User: The target is an ATPase with chaperone activity from Burkholderiales.

Target sequence: MDGEDQQTEIPPSFLALYADARQRLREPLAVVRQRYELCEDLAQLLTGQALALSQGGSVGDQEVLQRCLAGLRSADSGLSGDEAGWTVQRLAELLGWGWIETGTRAD

Starting nanobody, numbered sequentially along its chain: EVQLVESGGGLVQPGRSLTLSCAASGSTFPNNIRGWYRQAPGKQRELVAAIDDGKILYADSVKGRFTISRDNAKNSIYLQMNSLRPEDTALYYCARFELGPYLTIYWGQGTQVTVSS

A model of the two together, with the target as the first chain:
Amino acid sequence: MDGEDQQTEIPPSFLALYADARQRLREPLAVVRQRYELCEDLAQLLTGQALALSQGGSVGDQEVLQRCLAGLRSADSGLSGDEAGWTVQRLAELLGWGWIETGTRAD
Amino acid sequence: EVQLVESGGGLVQPGRSLTLSCAASGSTFPNNIRGWYRQAPGKQRELVAAIDDGKILYADSVKGRFTISRDNAKNSIYLQMNSLRPEDTALYYCARFELGPYLTIYWGQGTQVTVSS
Repeated sequence: MDGEDQQTEIPPSFLALYADARQRLREPLAVVRQRYELCEDLAQLLTGQALALSQGGSVGDQEVLQRCLAGLRSADSGLSGDEAGWTVQRLAELLGWGWIETGTRAD
Repeated sequence: EVQLVESGGGLVQPGRSLTLSCAASGSTFPNNIRGWYRQAPGKQRELVAAIDDGKILYADSVKGRFTISRDNAKNSIYLQMNSLRPEDTALYYCARFELGPYLTIYWGQGTQVTVSS
């Protein structure tokens, strides 16, 4: 059917950023939705620059994404580290790129 | 070297409007993402609005009240702030996102906006 685009569902991957080990949200759902929409919008905003840099031919897709991740994880981006990671993953999905995050995602 | 200079801040009464301006110089400058952040005393800096060529982002707290715009001929962005509230009081920073060896955020020095009766 067409259930994929009928609700403004927050993706499970984003909900997980705000869930504890018992899957309870640390913030009200309305707050989490606002953060999700911000991160989604930022990912879409970055697609133009990311694509242009990749099409310049000297920087591969993975390096472009790593540059975005490093910048968004800086202290003043307005995103938490987990939100920055999600945003770059979403950017990769929007561009059709594979993404292998290097560094300490977890364990 | 990129320099960002904000202007237009001031003291205003609640419900009034201000327009902030930010001029950029010193770099290749088409099609970079530009934006506004703000930082209230004791709080983290937060993204307020950002603009690329065809896309605009606003924080929920300012949607419907603030408008970002861009004048490429002047290398400038603007933030029209309507219906100002005391919680909008902050140091407002112009920002430019540049995707070079790292995604770098360049900052201006900030312009103070104080909303008080």

Advisor: Every structure and binding outcome discussed here is a computational prediction, not a measurement.

User: The first mutant is P101E, in the binder's CDR3, where the proline only grazes target R67. Would it bind less well than the starting nanobody?

Advisor: No, it is predicted to bind better, and it becomes the parent sequence. E101 makes a backbone hydrogen bond to target R67. Replacing proline frees a backbone amide and relaxes the loop, which may matter more than the added charge.

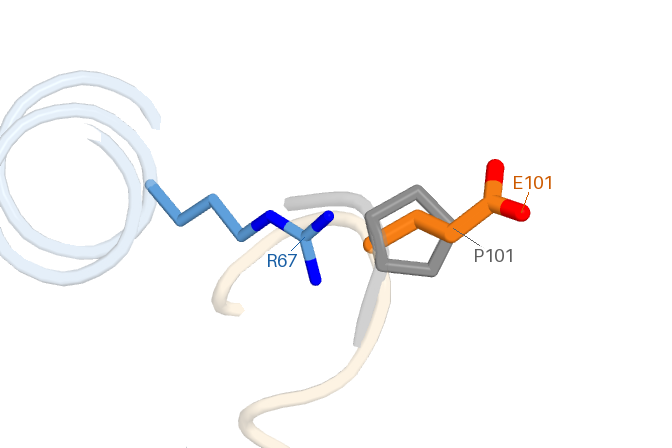
P101E beside target R67, with the old side chain in gray, the new one in orange and the target in blue. The close-ups each come from a single predicted structure, whose polar contacts are dashed; the description keeps to bonds found in a majority of the models.

User: Binder I105, also in CDR3, rests against target S77. Does I105V favour binding or disfavour it?

Advisor: It disfavours it in the prediction. Valine only brushes target D76 and S77, and binder Y37 loses its hydrogen bond to the S77 backbone. Binder Q44 and L47 gain contacts with target R35 and D41, respectively, but these apparently cannot offset a looser hold on the target's loop.

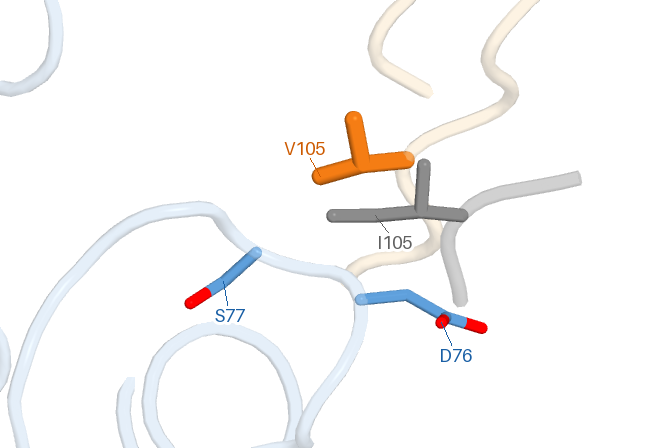
I105V with target D76 and S77.

User: Binder D52 in CDR2 lightly touches target L45 and Q49, while E101 has its backbone bond to target R67. What's the verdict on D52I/E101Y?

Advisor: Very unfavourable, with much weaker predicted binding. No reliable bound arrangement emerges, so there are no contacts to explain the loss, and neither substitution can be blamed alone.

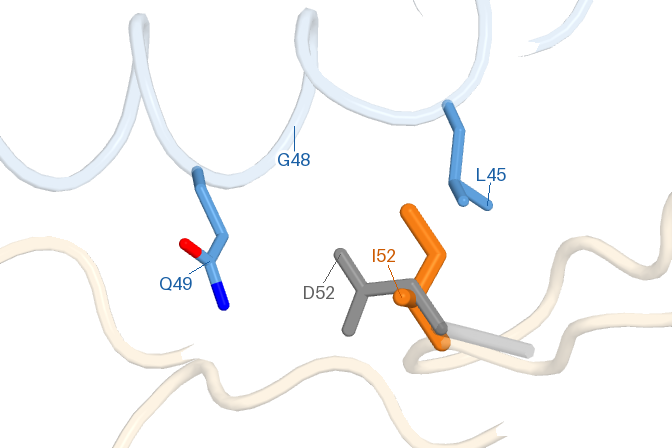
D52I with target L45, G48 and Q49.

User: In CDR2, A50 just reaches target L45, and L57 lies against target L38, D41, L42 and L45. Would A50F/L57Y bind less well than the parent sequence?

Advisor: Yes, it is expected to bind less well, and its placement on the target is uncertain. Two larger aromatic side chains may crowd this helix face, though their effects cannot be separated.

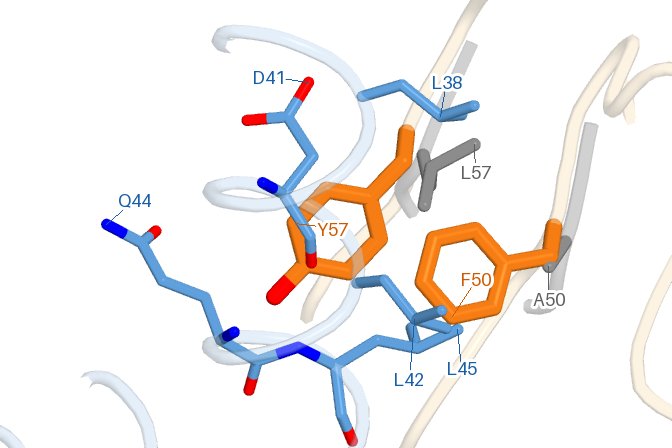
A50F/L57Y laid onto the parent's pose, with target L38, D41, L42, Q44 and L45.

User: I33 in CDR1 contacts target L45, L46 and Q49. Does I33F help binding or hinder it?

Advisor: It hinders predicted binding, and the mutant finds no convincing pose. Phenylalanine is still hydrophobic, but its broad, rigid ring probably fits poorly where isoleucine meets the two leucines.

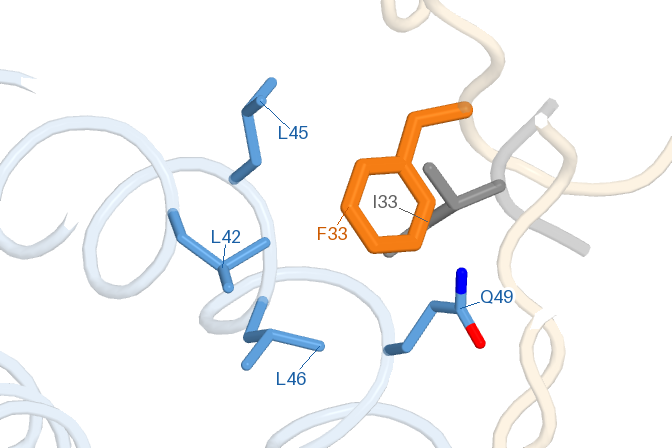
I33F with target L42, L45, L46 and Q49.

User: L99 in CDR3 nestles among target Q49, A50, L53, R67 and C68, with a backbone hydrogen bond to Q49. What's the verdict on L99M?

Advisor: Neutral. Predicted binding is about the same, and the parent keeps leucine. Methionine retains clear packing only with target C68, so the contacts don't explain the tolerance, although similar size and hydrophobicity might.

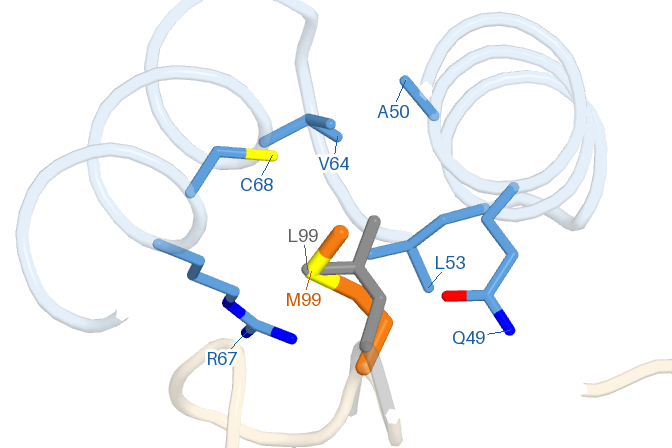
L99M with target Q49, A50, L53, V64, R67 and C68.

User: L103 in CDR3 sits against target L46, C68 and L72, and its backbone hydrogen-bonds to that of target R67. Would L103V bind less well?

Advisor: Yes, far less well by prediction, with no dependable pose. Valine is shorter and branches next to the backbone, so it probably cannot reach into this hydrophobic patch as leucine does.

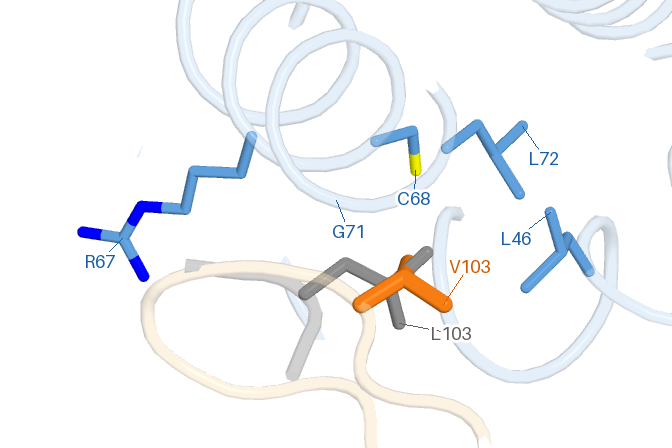
L103V with target L46, R67, C68, G71 and L72.

User: Back to binder E101 and its backbone bond to target R67. Does E101A favour binding or disfavour it?

Advisor: Neither, it seems from the prediction, so E101 stays. Alanine only skims target R67, yet does about as well. That suggests the earlier gain owes more to removing proline than to glutamate's charge or that particular bond.

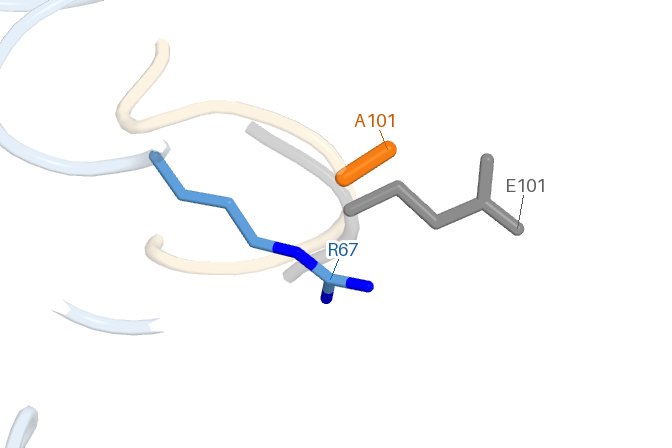
E101A beside target R67.

User: F97 in CDR3 has slight contact with target Q49, and E101 still bonds to target R67. What's the verdict on F97T/E101Y?

Advisor: Unfavourable, with weaker computed binding and no well-defined complex. Both mutants containing E101Y fare badly, but each carries a second substitution, so the tyrosine is only a suspect. Losing the F97 ring could also matter.

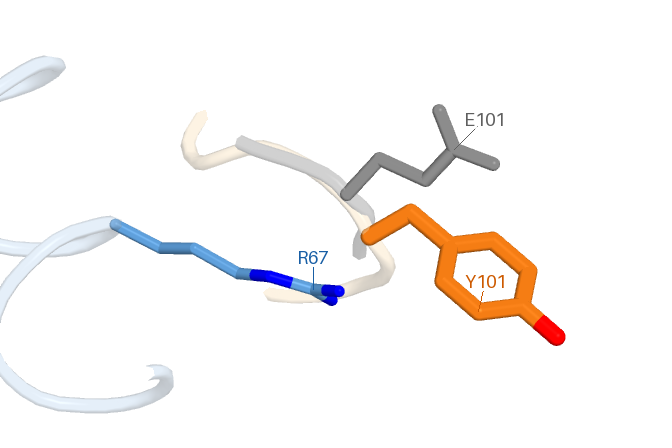
E101Y beside target R67.

User: Binder D52 makes only glancing contact with target L45 and Q49. Would D52R bind less well than the parent sequence?

Advisor: No, it is predicted to bind far better, and D52R is carried forward. Arginine lies against target L45 and G48 and hydrogen-bonds to T47 and the L45 backbone. Target Q49 also gains hydrogen bonds from binder N32 and the I33 backbone, while losing one from the N31 backbone. Arginine's length probably lets it pack along the helix and donate hydrogen bonds, which a short aspartate cannot do.

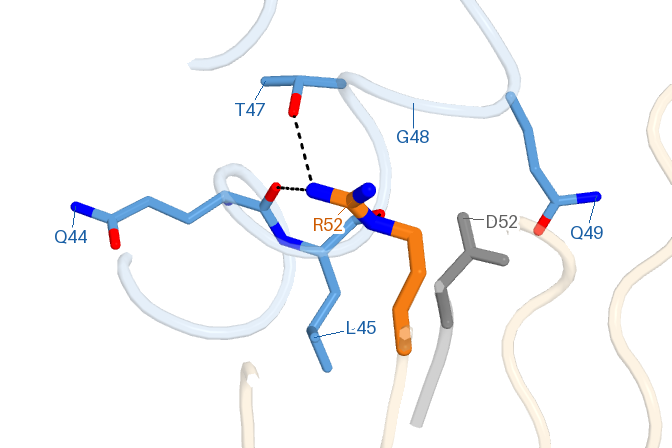
D52R with target Q44, L45, T47, G48 and Q49.

User: N32 in CDR1 now touches target Q49 and hydrogen-bonds to it. Does N32Y favour binding or disfavour it?

Advisor: Neither, as modelled, and the parent keeps N32. Tyrosine hardly meets target Q49, and binder I33 loses its backbone bond to that residue. Binder L99 gains one, which may compensate.

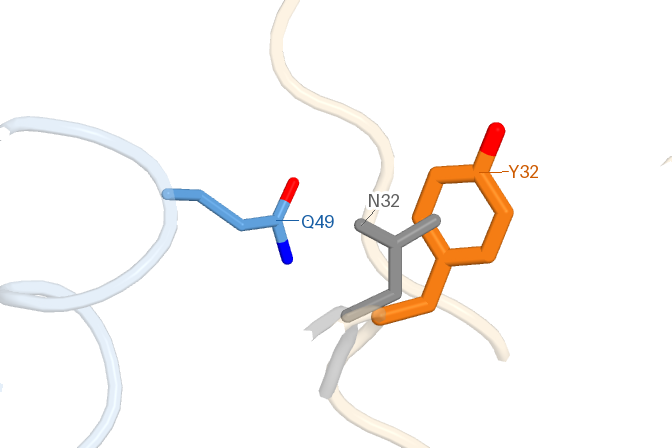
N32Y beside target Q49.

User: What's the verdict on L103D, replacing the binder leucine that contacts target L46, C68 and L72 and pairs with the R67 backbone?

Advisor: Strongly unfavourable, with far weaker predicted binding. Aspartate holds no stable contact with the target. Binder N32 and I33 lose their bonds to target Q49, though L99 gains one, and binder R52 leaves target G48. Burying a charge in the hydrophobic patch is probably too costly.

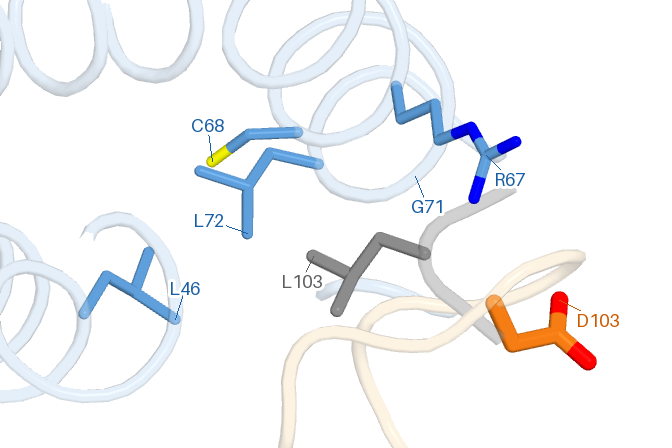
L103D with target L46, R67, C68, G71 and L72.

User: I56 in CDR2 grazes target L45, and Y102 in CDR3 grazes target R67. Would I56T/Y102K bind less well?

Advisor: No, it is expected to bind better, and both substitutions join the parent sequence. T56 lightly touches target D41, K102 brushes target R67 and A70, and binder E101 loses its backbone bond to R67. These contacts don't explain the gain. Polar side chains may suit these peripheral positions, but neither substitution can take the credit alone.

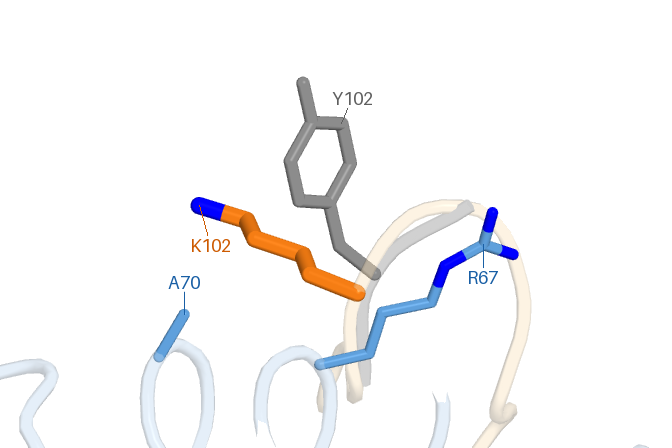
Y102K with target R67 and A70.

User: K55 in CDR2 leans on target L45. Does K55W help binding or hinder it?

Advisor: It hinders it, according to the prediction. Tryptophan scarcely reaches target L45, and binder R52 loses its packing with target G48. Backbone bonding to target Q49 moves from binder I33 to N31 and L99. The bulky ring may disturb a fit that flexible lysine allows.

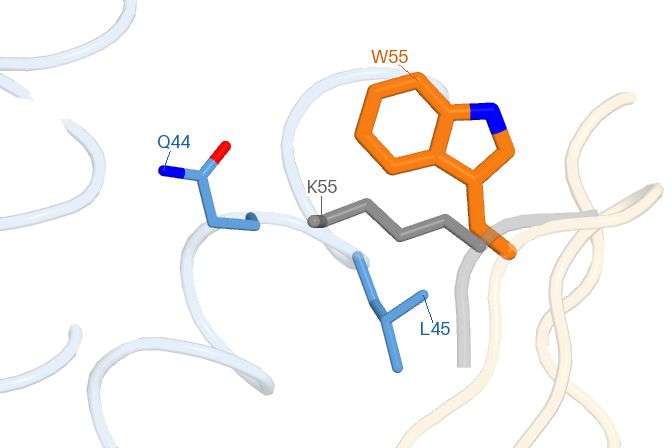
K55W with target Q44 and L45.

User: Binder I33 contacts target L45 and L46, with a backbone bond to Q49, while binder T56 just touches target D41. What's the verdict on I33V/T56L?

Advisor: Neutral. Computed binding is essentially unchanged, and neither substitution is kept. V33 retains target L45 and the Q49 bond but loses L46. L56 skims target D41 and L45, and binder R52 regains a bond to target T47 that the current parent lacks. Small gains and losses may cancel.

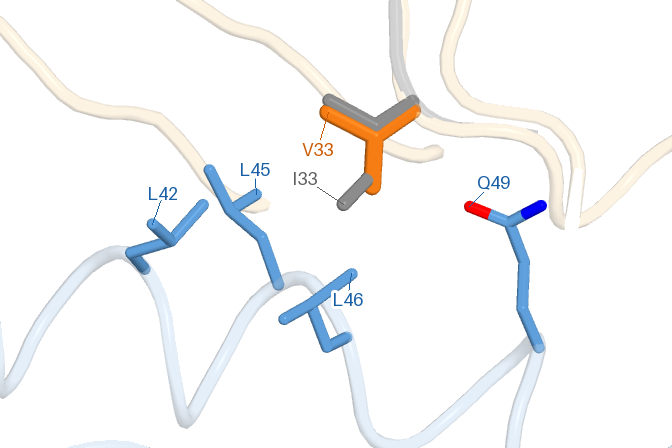
I33V with target L42, L45, L46 and Q49.

User: A50 and I51 in CDR2 both have marginal contact with target L45. Would A50W/I51W bind less well than the parent sequence?

Advisor: Yes, much less well in the prediction, and the nanobody shifts on the target. W50 rests on target E37, and W51 grazes target D41. Binder R34 gains a salt bridge to D41 and binder L47 meets target L38, but binder I33 loses its hold on target L45, L46 and Q49. Two tryptophans together are probably too large for the original arrangement.

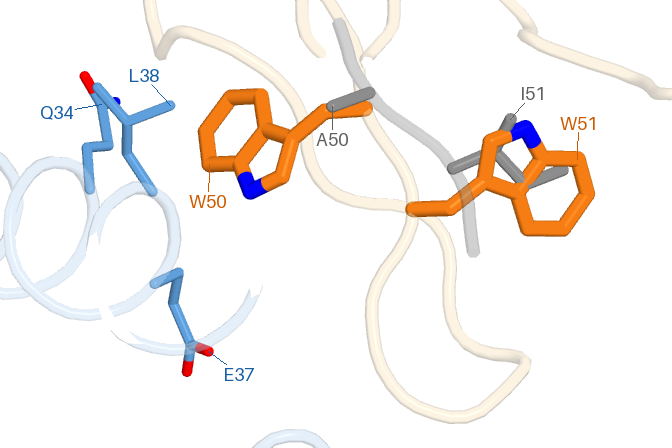
A50W/I51W with the parent laid onto the mutant's pose, showing target Q34, E37 and L38.

User: Binder N32 still has its packing and hydrogen bond with target Q49. Does N32H favour binding or disfavour it?

Advisor: Neither, the prediction suggests, so the parent stands. Histidine stays against target Q49 without the hydrogen bond, which implies that this bond adds little.

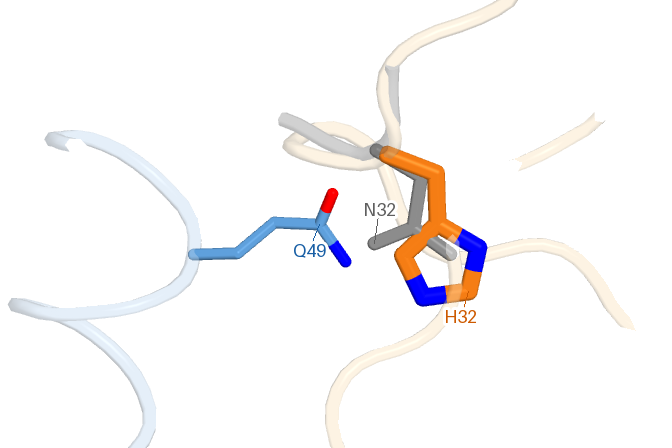
N32H beside target Q49.

User: In the current parent, binder L103 still meets target L46, C68 and L72 and bonds to the R67 backbone. What's the verdict on L103D in this background?

Advisor: Again very unfavourable, with much weaker modelled binding. D103 finds no lasting contact. Binder L99 trades target R67 for L46 and a backbone bond to Q49, and binder R45 meets target D76. Binder I33 loses its Q49 bond, and R52 its contact with target G48. The rearrangement apparently cannot replace a buried leucine.

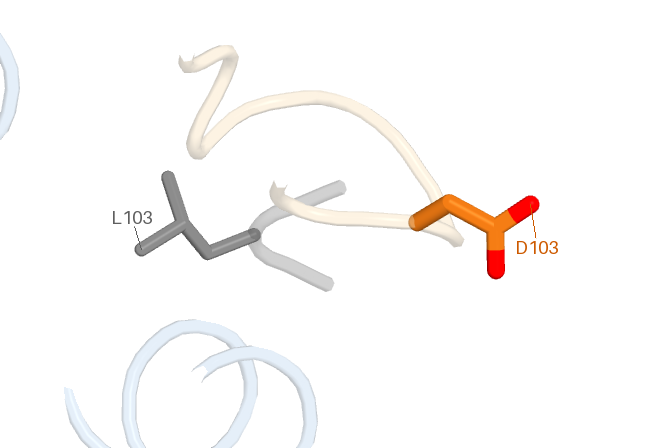
L103D with the parent laid onto the mutant's pose.

User: Would N32Q, lengthening the binder side chain that touches and hydrogen-bonds to target Q49, bind less well?

Advisor: No, it is predicted to bind about as well, and N32 stays. Glutamine keeps the packing with target Q49 but not the hydrogen bond. Like tyrosine and histidine, it points to a tolerant position.

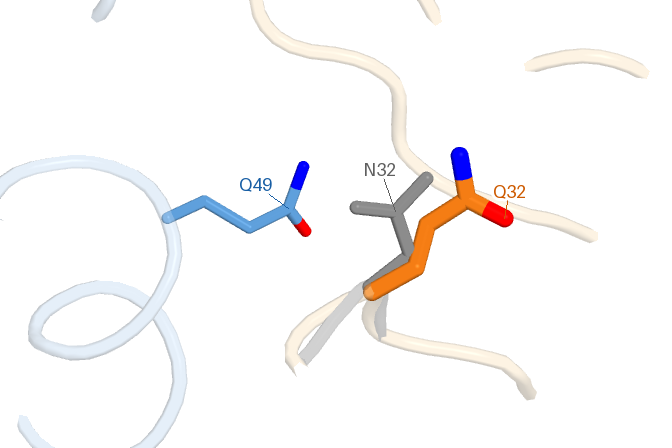
N32Q beside target Q49.

User: Which design is best overall?

Advisor: The one carrying D52R/I56T/P101E/Y102K. It is predicted to bind far better than the starting nanobody, and its interface is modelled with confidence.

Final sequence: EVQLVESGGGLVQPGRSLTLSCAASGSTFPNNIRGWYRQAPGKQRELVAAIRDGKTLYADSVKGRFTISRDNAKNSIYLQMNSLRPEDTALYYCARFELGEKLTIYWGQGTQVTVSS

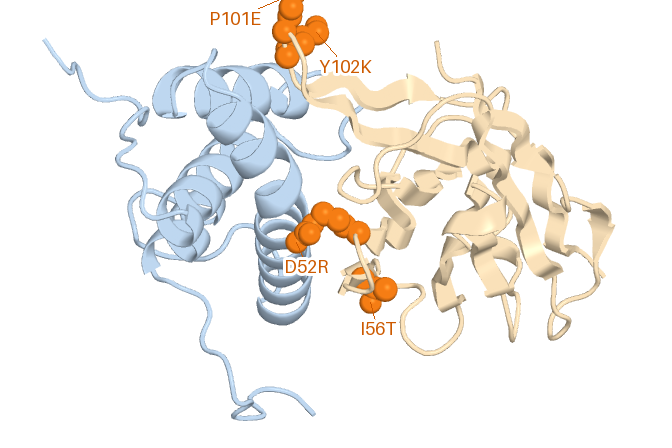
The whole final complex, with the target in pale blue, the binder in pale orange and the side chains that differ from the start as orange spheres.

User: What does this target want from a binder?

Advisor: The predictions favour medium-sized hydrophobic side chains against its helices. The clearest case is binder L103, on target L46, C68 and L72, where both valine and aspartate cost a great deal. Binder I33 covers target L45 and L46, while binder L57 covers target L38, D41, L42 and L45. Binder L99 lies around target L53 and C68 and tolerates methionine. At the target's loop, binder Y37, I105 and W107 hold D76 and S77, with isoleucine preferred over valine at 105.

They also favour hydrogen bonds around that packing. Arginine at binder position 52 gives the largest predicted gain, probably by reaching the backbone of target L45. The binder's own backbone bonds to target Q49 through I33 and F97, and to target R67 through G100 and L103. In the framework, D60 hydrogen-bonds to target Q34 and K63 forms a salt bridge with target E37, though no mutant tests either.

At the binder's edges, position 32 accepts several side chains, glutamate or alanine appears preferable to proline at 101, and T56 with K102 is favoured as a pair. The predictions argue against a shorter or negatively charged side chain at 103, and against bulky aromatics at 33 or 55, or at 50 together with 51 or 57.